Side-chain changes in a nanobody directed at a DUF6291 protein

The target, a DUF6291 domain-containing protein from an uncultured Flavonifractor species: MSREKRPAYFRFFLEACDLISILDVESAGRVIQAVSAYFSDNIEPRDLSKNERTVFNRLGRDVDKSFSDYEAAVTYGKQGADKRHGGRKS

The starting nanobody, 116 residues long: QVQLVESGGGLVQPRGSLRLSCAASGFVGDLYLVSWYRQAPGKEREMVSTIALELGLTNYSDSVKGRFTISRDNAKNTVYLHMNSLKPEDTAVYYCNAKTLSEEPWGQGTQVTVSS

Predicted structure:
């Protein structure tokens, strides 16, 4: 994916902080690296334990949300620009 | 907004069992984490067990692992702490804590006393 036509960030909510804290340090590290690779490169992790996979899947929803929010913002901004531009010419 | 009420504490003999309940009421829709803590006289409050409600992920302190089990009944908005093989060292006030998106309520506590 091109770096300029995608979200530059995703949100890391308080719930995510609490969920990561349930895991031990090594598991938390693996999950964070997996989430980063998923967000950055769309890589599906292959080597997570059951508990690590559970937390990864939950955080993955926040990553997916960042992509859908980006698409919505692009559409809204384009609609708003078209409306404002047309109205002001008239 | 969310209220927590603990119950099930009492006096029990060593190697006995108790079940604590943490009943949640009020605006419970975004409740995602419930924990049991305990505090013995003169000691710091310590985590005993935690459950992530939707995910079912659980954790236990080393001092209770293998003896205590945390579980939930979503139909009643209740989390349980099943305590087995109780020891005098488990004597404490047990507190329920919950986390929502906006608040972190605590219960009033329930006394557990394991006689020596």
């Amino acid at each position: 994916m091109s770096r300029e036509k995608r979200p530059a960030y995703f949100r890391f909510f308080l719930e995510a902080c609490d969920l990561i804290s349930i895991l031990d340090v090594e598991s938390a590290g693996r999950v964070i690296q997996a989430v980063s690779a998923y967000f950055s490169d769309n890589i599906e992790p292959r080597d997570l334990s059951k508990n690590e996979r559970t937390v990864f899947n939950r955080l993955g929803r926040d990553v997916d949300k960042s992509f859908s929010d980006y698409e919505a913002a692009v559409t809204y901004g384009k609609q708003g620009a078209d409306k404002r531009h047309g109205g002001r010419k008239s | 907004q969310v209220q927590l009420v603990e119950s099930g504490g009492g006096l029990v003999q060593p190697r006995g069992s108790l079940r604590l309940s943490c009943a949640a009421s009020g605006f419970v829709g975004d409740l995602y984490l419930v924990s049991w803590y305990r505090q013995a006289p003169g000691k710091e409050r310590e985590m005993v067990s935690t459950i992530a409600l939707e995910l079912g992920l659980t954790n236990y302190s080393d001092s209770v692992k293998g003896r205590f089990t945390i579980s939930r009944d979503n139909a009643k908005n209740t989390v349980y702490l099943h305590m087995n093989s109780l020891k005098p060292e488990d004597t404490a006030v047990y507190y329920c804590n919950a986390k929502t998106l906006s608040e972190e309520p605590w219960g009033q506590g329930t006394q557990v006393t394991v006689s020596s």

Residues are numbered sequentially along each chain, without an antibody numbering scheme. All structures and outcomes were computed, so every statement about binding is a prediction and none is a measurement.

The site was largely helical, with the target's hydrophobic Leu19 and Ile22 lying between acidic Glu15 and Asp18 and polar Asn51, Thr54 and Arg58. The nanobody's CDR1 Tyr32 lay against Glu15 and Asp18 and hydrogen-bonded to the latter, which also formed a salt bridge with CDR3 Lys99. In CDR2, Thr50 met the target's Ile22, Leu55 met Leu19, Thr54 and Arg58, and Leu57 met Ile22 and Asn51. Each variant was built on and compared with the best design so far, termed the reference.

1. Of the starting design and the Y32M/T50V/L57F variant, the better predicted binder was the starting design, by a wide margin. The variant could not be placed reliably. Methionine cannot reproduce Tyr32's hydrogen bond to the target's Asp18, but both CDR2 changes also altered residues touching its Ile22, so the cause remained open.

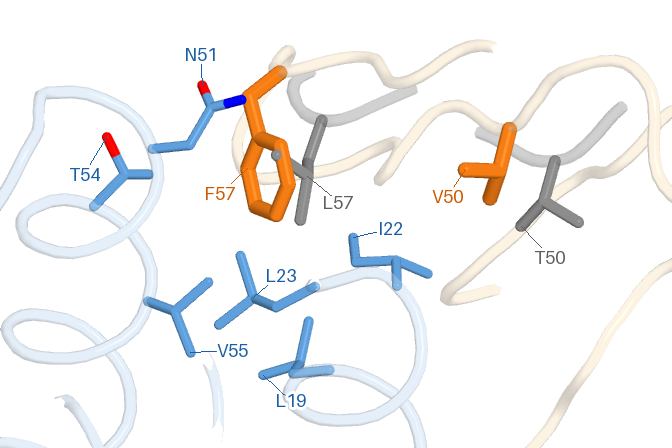
L57F and T50V near the target's Leu19, Ile22 and Asn51, with old side chains gray, new ones orange and target residues blue. Dashes in these pictures mark polar contacts in a single prediction; the discussion ignores those that don't recur across predictions.

2. Owing to L57V and T58Y, the modelled complex strengthened, and this variant became the reference. Val57 kept leucine's contacts with the target's Ile22 and Asn51 and added Thr54 and Val55, while Tyr58 gained a backbone hydrogen bond to Asn51. The nanobody's Leu33 now reached Ile22, although Lys99 retained only its salt bridge. The shorter valine may have let CDR2 settle closer, but neither change was tested alone.

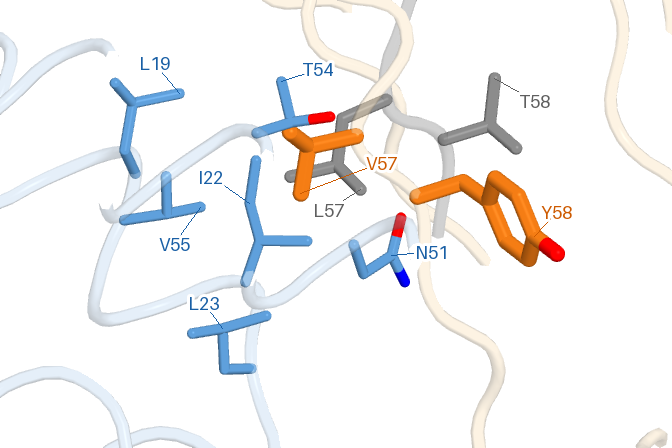
L57V and T58Y near the target's Ile22, Asn51, Thr54 and Val55.

3. In the Y58I/E104Y variant, the predicted interaction was greatly weakened. No dependable binding arrangement emerged. CDR3 Glu104 had made no lasting target contact, so suspicion fell on the loss of Tyr58, whose backbone bonded to the target's Asn51, though the two changes were not separated.

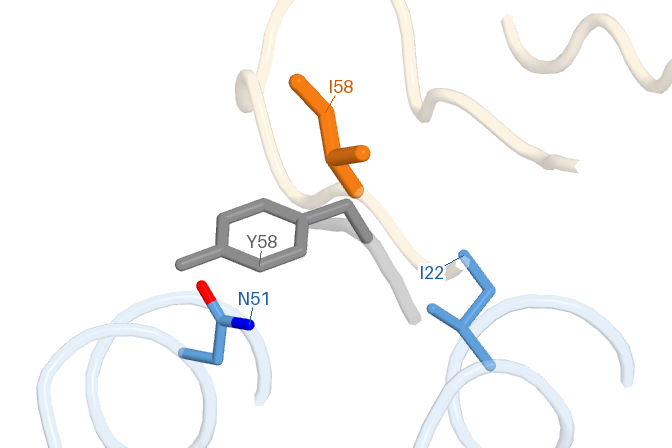
Y58I near the target's Ile22 and Asn51.

4. After N59W, the expected affinity was much lower. CDR2 Asn59 had rested on the target's Ile22 and hydrogen-bonded to its backbone. The tryptophan variant found no convincing position, suggesting that a bulky ring could not replace a small amide so near the target's main chain.

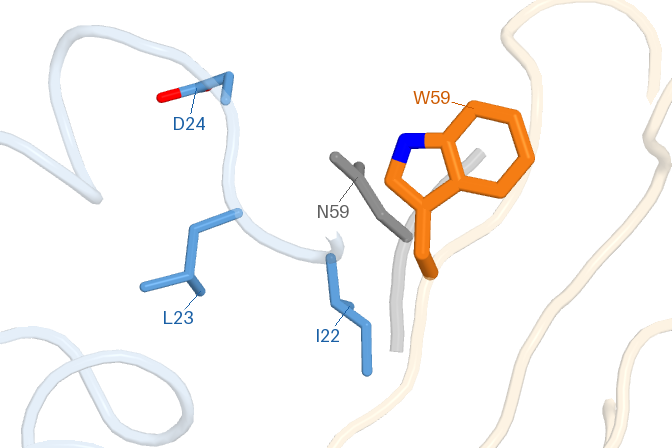
N59W near the target's Ile22, Leu23 and Asp24.

5. As a variant of the reference, V57Q was a far weaker predicted binder. Val57 had nestled among the target's Ile22, Asn51, Thr54 and Val55, whereas the glutamine variant could not be docked with confidence. A longer, polar side chain probably suited this partly hydrophobic recess poorly.

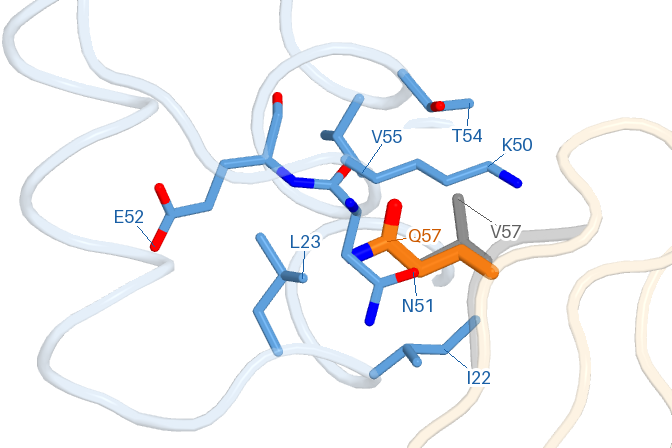
V57Q, overlaid on the reference pose, near the target's Ile22, Asn51, Thr54 and Val55.

6. Seemingly, the A52D/N59P variant's computed affinity was far below that of the reference. Its placement was uncertain. Aspartate introduced a charge where CDR2 Ala52 had grazed the target's hydrophobic Leu19 and Ile22, and proline removed the amide that bonded to Ile22's backbone. Either could have been responsible.

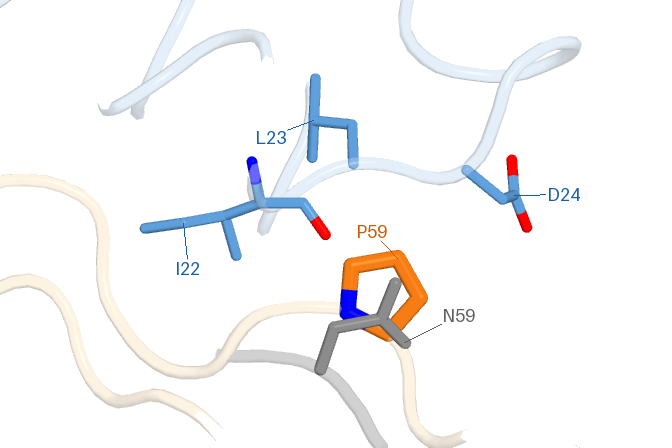
N59P, overlaid on the reference pose, near the target's Ile22, Leu23 and Asp24.

7. Between the reference and the G56D/V57L/Y58P variant, the predictions favored the reference. Asp56 lost glycine's faint contact with the target's Asn51, and Leu57 gave up Thr54 and Val55. Pro58, which has no backbone NH, lost the hydrogen bond to Asn51 and merely brushed Ile22. CDR2 thus appeared to loosen at three consecutive positions.

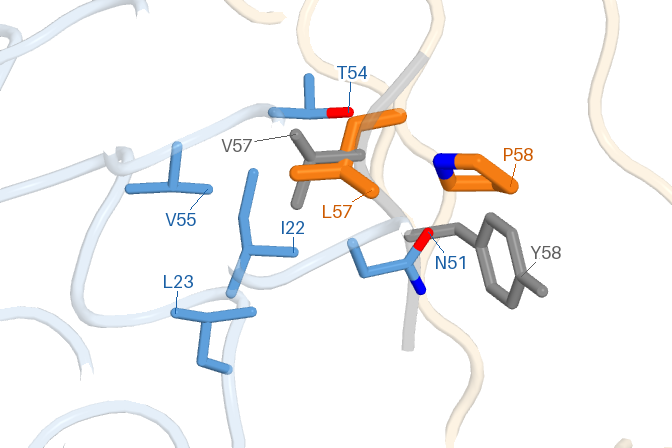
V57L and Y58P near the target's Ile22, Asn51, Thr54 and Val55.

8. With V57L, Y58I and E104N, the modelled complex weakened sharply. No reliable structure was obtained. Both CDR2 residues facing the target's Asn51 had been replaced, and Y58I recurred from variant 3, but again it was not isolated.

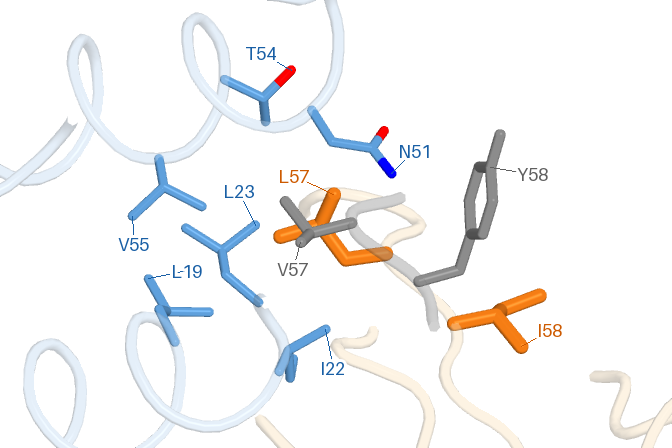
V57L and Y58I near the target's Ile22, Asn51 and Val55.

9. In the Y58K variant, the predicted interaction was weakened. Lys58 kept the backbone hydrogen bond to the target's Asn51, so the contacts did not explain the decline. Tyrosine may have contributed indirectly, perhaps by supporting the shape of CDR2.

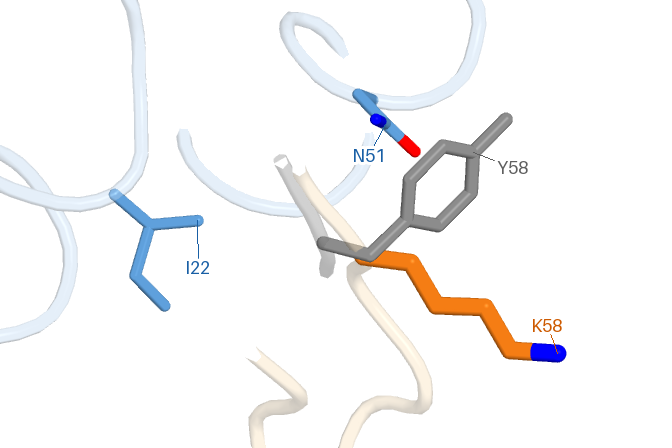
Y58K near the target's Ile22 and Asn51.

10. After K99R, the expected affinity was about the same, and Lys99 was retained. Arginine preserved the salt bridge with the target's Asp18 and also packed against it. The positive charge apparently mattered more than which side chain carried it.

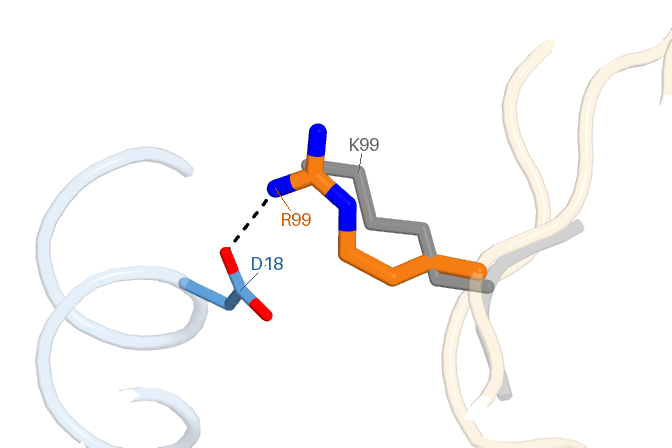
K99R beside the target's Asp18.

11. Relative to the reference, L33A/Y58H/K99P was a much weaker predicted binder. The model gave no trustworthy complex. Alanine shortened a side chain that had reached the target's Ile22, proline removed the charge paired with Asp18, and histidine replaced Tyr58. Their separate costs could not be assigned.

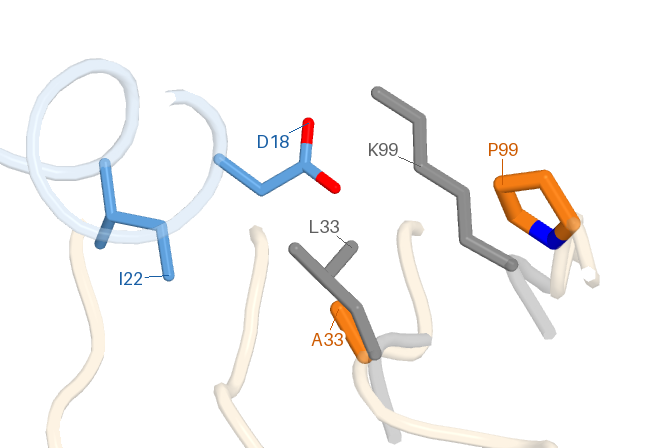
L33A and K99P, overlaid on the reference pose, near the target's Asp18 and Ile22.

12. The L33I variant's computed affinity was higher than that of the reference, which it replaced. At this CDR1 position, leucine had touched only the target's Ile22, whereas isoleucine also lay against Asp18, one helical turn away. Since the two are isomers, the gain probably came from shape, with branching nearer the backbone fitting the helix better.

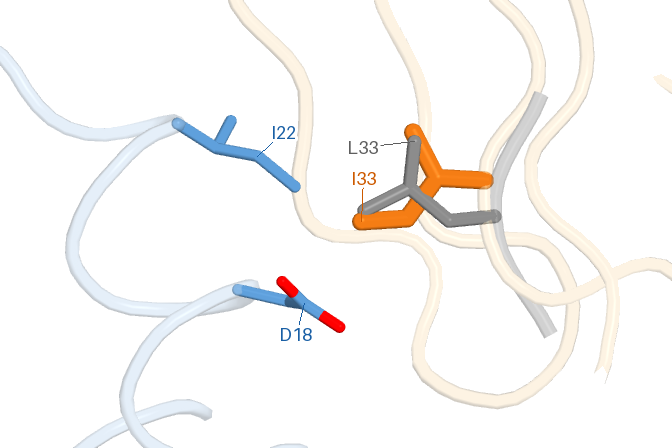
L33I beside the target's Asp18 and Ile22.

13. Of the reference and the L55W/K99H variant, the reference was the better predicted binder. Trp55 kept leucine's contacts with the target's Leu19 and Arg58, added Thr54 and Arg61, and hydrogen-bonded to Glu15. The nanobody's Val57 and Tyr58 also gained packing. However, His99, shorter than lysine and mostly uncharged, lost Asp18. That loss may have outweighed the broader contact, although tryptophan was not tested alone.

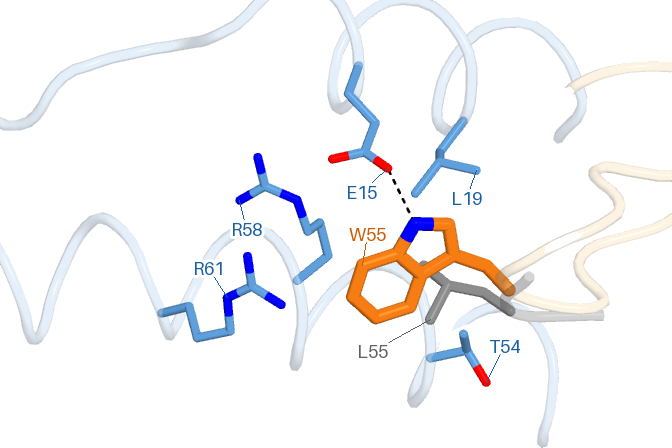
L55W near the target's Glu15, Leu19, Thr54, Arg58 and Arg61.

14. Owing to A52K, G56P and Y58R, the modelled complex weakened greatly. Its geometry could not be established. Lysine brought a charge toward the target's Leu19 and Ile22, proline constrained a flexible position in CDR2, and arginine displaced Tyr58, all plausible liabilities.

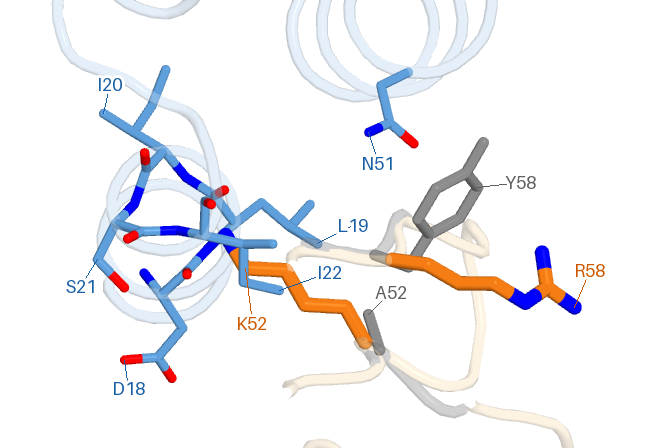
A52K and Y58R, overlaid on the reference pose, near the target's Leu19, Ile22 and Asn51.

15. In the T50F/Y58S variant, the predicted interaction was severely weakened. No credible binding mode was found. Thr50 had already touched the target's Ile22, so phenylalanine may have crowded it, although the loss of the Tyr58 ring could also have contributed.

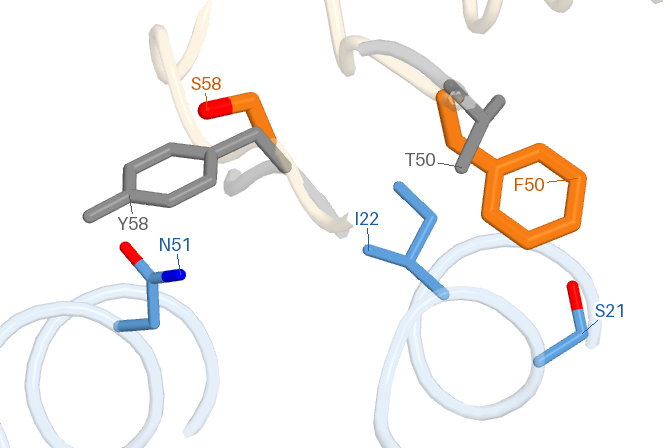
T50F and Y58S near the target's Ser21, Ile22 and Asn51.

16. After V57L and Y58T, the expected affinity was much lower. These changes reversed variant 2 while keeping Ile33. Leu57 touched the target's Ile22 and Asn51 but lost Thr54 and Val55, and the nanobody's Asn59 lost a hydrogen bond to the target's Asp24. Thr58 kept the backbone bond to Asn51, which again appeared insufficient by itself.

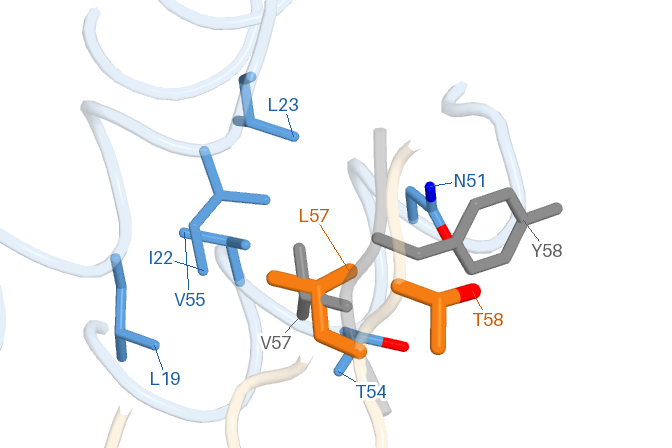
V57L and Y58T near the target's Ile22, Asn51, Thr54 and Val55.

17. As a variant of the reference, I33V/L55H/Y58F was a weaker predicted binder. Val33 still met the target's Asp18 and Ile22, and Phe58 still bonded to Asn51 through its backbone. His55 kept Leu19 and Arg58 and added a hydrogen bond to Glu15, while Val57 gained contact with Leu19. These contacts offered no explanation for the decline.

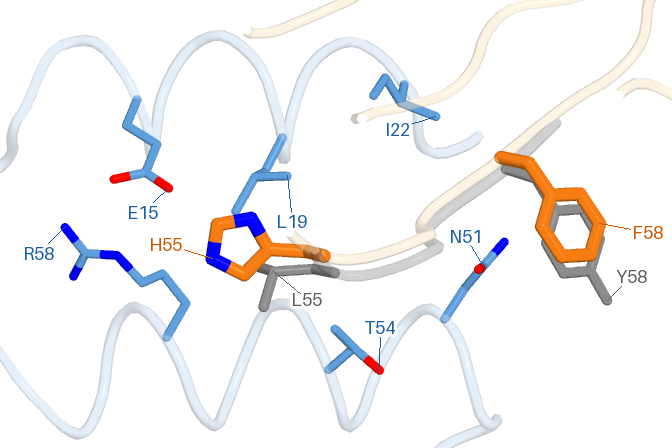
L55H and Y58F near the target's Glu15, Leu19, Asn51 and Arg58.

18. The L31I/A52H/L101R variant's computed affinity was higher than that of the reference, and all three changes were kept. His52 lay against the target's Leu19 and Ile22, which alanine had only grazed. In CDR3, Arg101 formed a salt bridge with Glu15 where leucine had made no lasting contact, while CDR1 position 31 stayed out of the interface. Val57 gained the target's Leu19, and Asn59 lost its bond to Asp24. Fuller packing and the new charge pair probably helped, but their shares were not resolved.

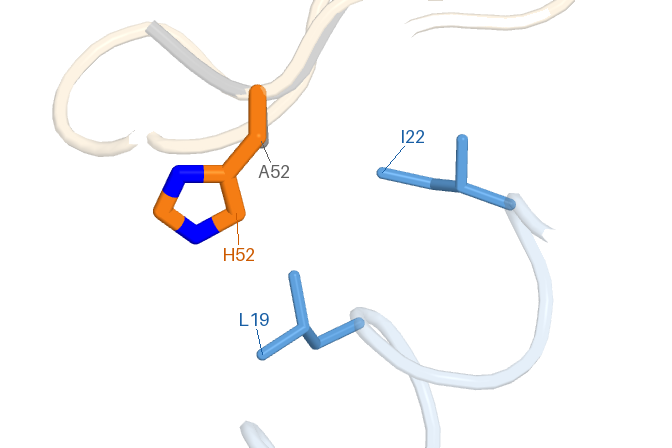
A52H beside the target's Leu19 and Ile22.

Variant 18 was the best design overall, with a confidently modelled interface and far better predicted binding than the start. It carried L31I, L33I, A52H, L57V, T58Y and L101R.

Its sequence was: QVQLVESGGGLVQPRGSLRLSCAASGFVGDIYIVSWYRQAPGKEREMVSTIHLELGVYNYSDSVKGRFTISRDNAKNTVYLHMNSLKPEDTAVYYCNAKTRSEEPWGQGTQVTVSS

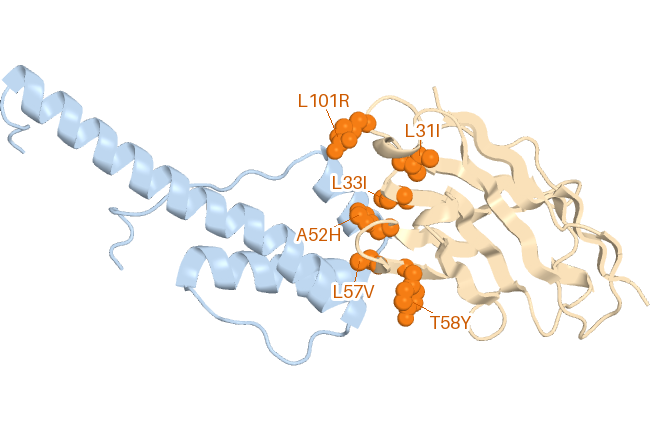
The final complex, with the target pale blue, the nanobody pale orange and side chains differing from the start as orange spheres.

The predictions favored close packing around the target's Leu19 and Ile22, supplied by the nanobody's Ile33, Thr50, His52, Leu55 and a compact Val57 that also reached Thr54 and Val55. Along the target's acidic edge, they favored Tyr32 for its hydrogen bond to Asp18, lysine or arginine at position 99 opposite Asp18, and Arg101 opposite Glu15. Tyr58 and the small, polar Asn59 secured CDR2 to the target's Asn51 and Ile22 backbone.

The clearest changes to avoid, each tested alone, were glutamine at nanobody position 57, lysine at 58 and tryptophan at 59. Combined changes also argued, less directly, against leucine at 57, other replacements of Tyr58, proline in CDR2, bulk at 50, charged residues at 52 and loss of the charge at 99. Larger rings at 55 added contacts, but neither variant carrying one improved predicted binding.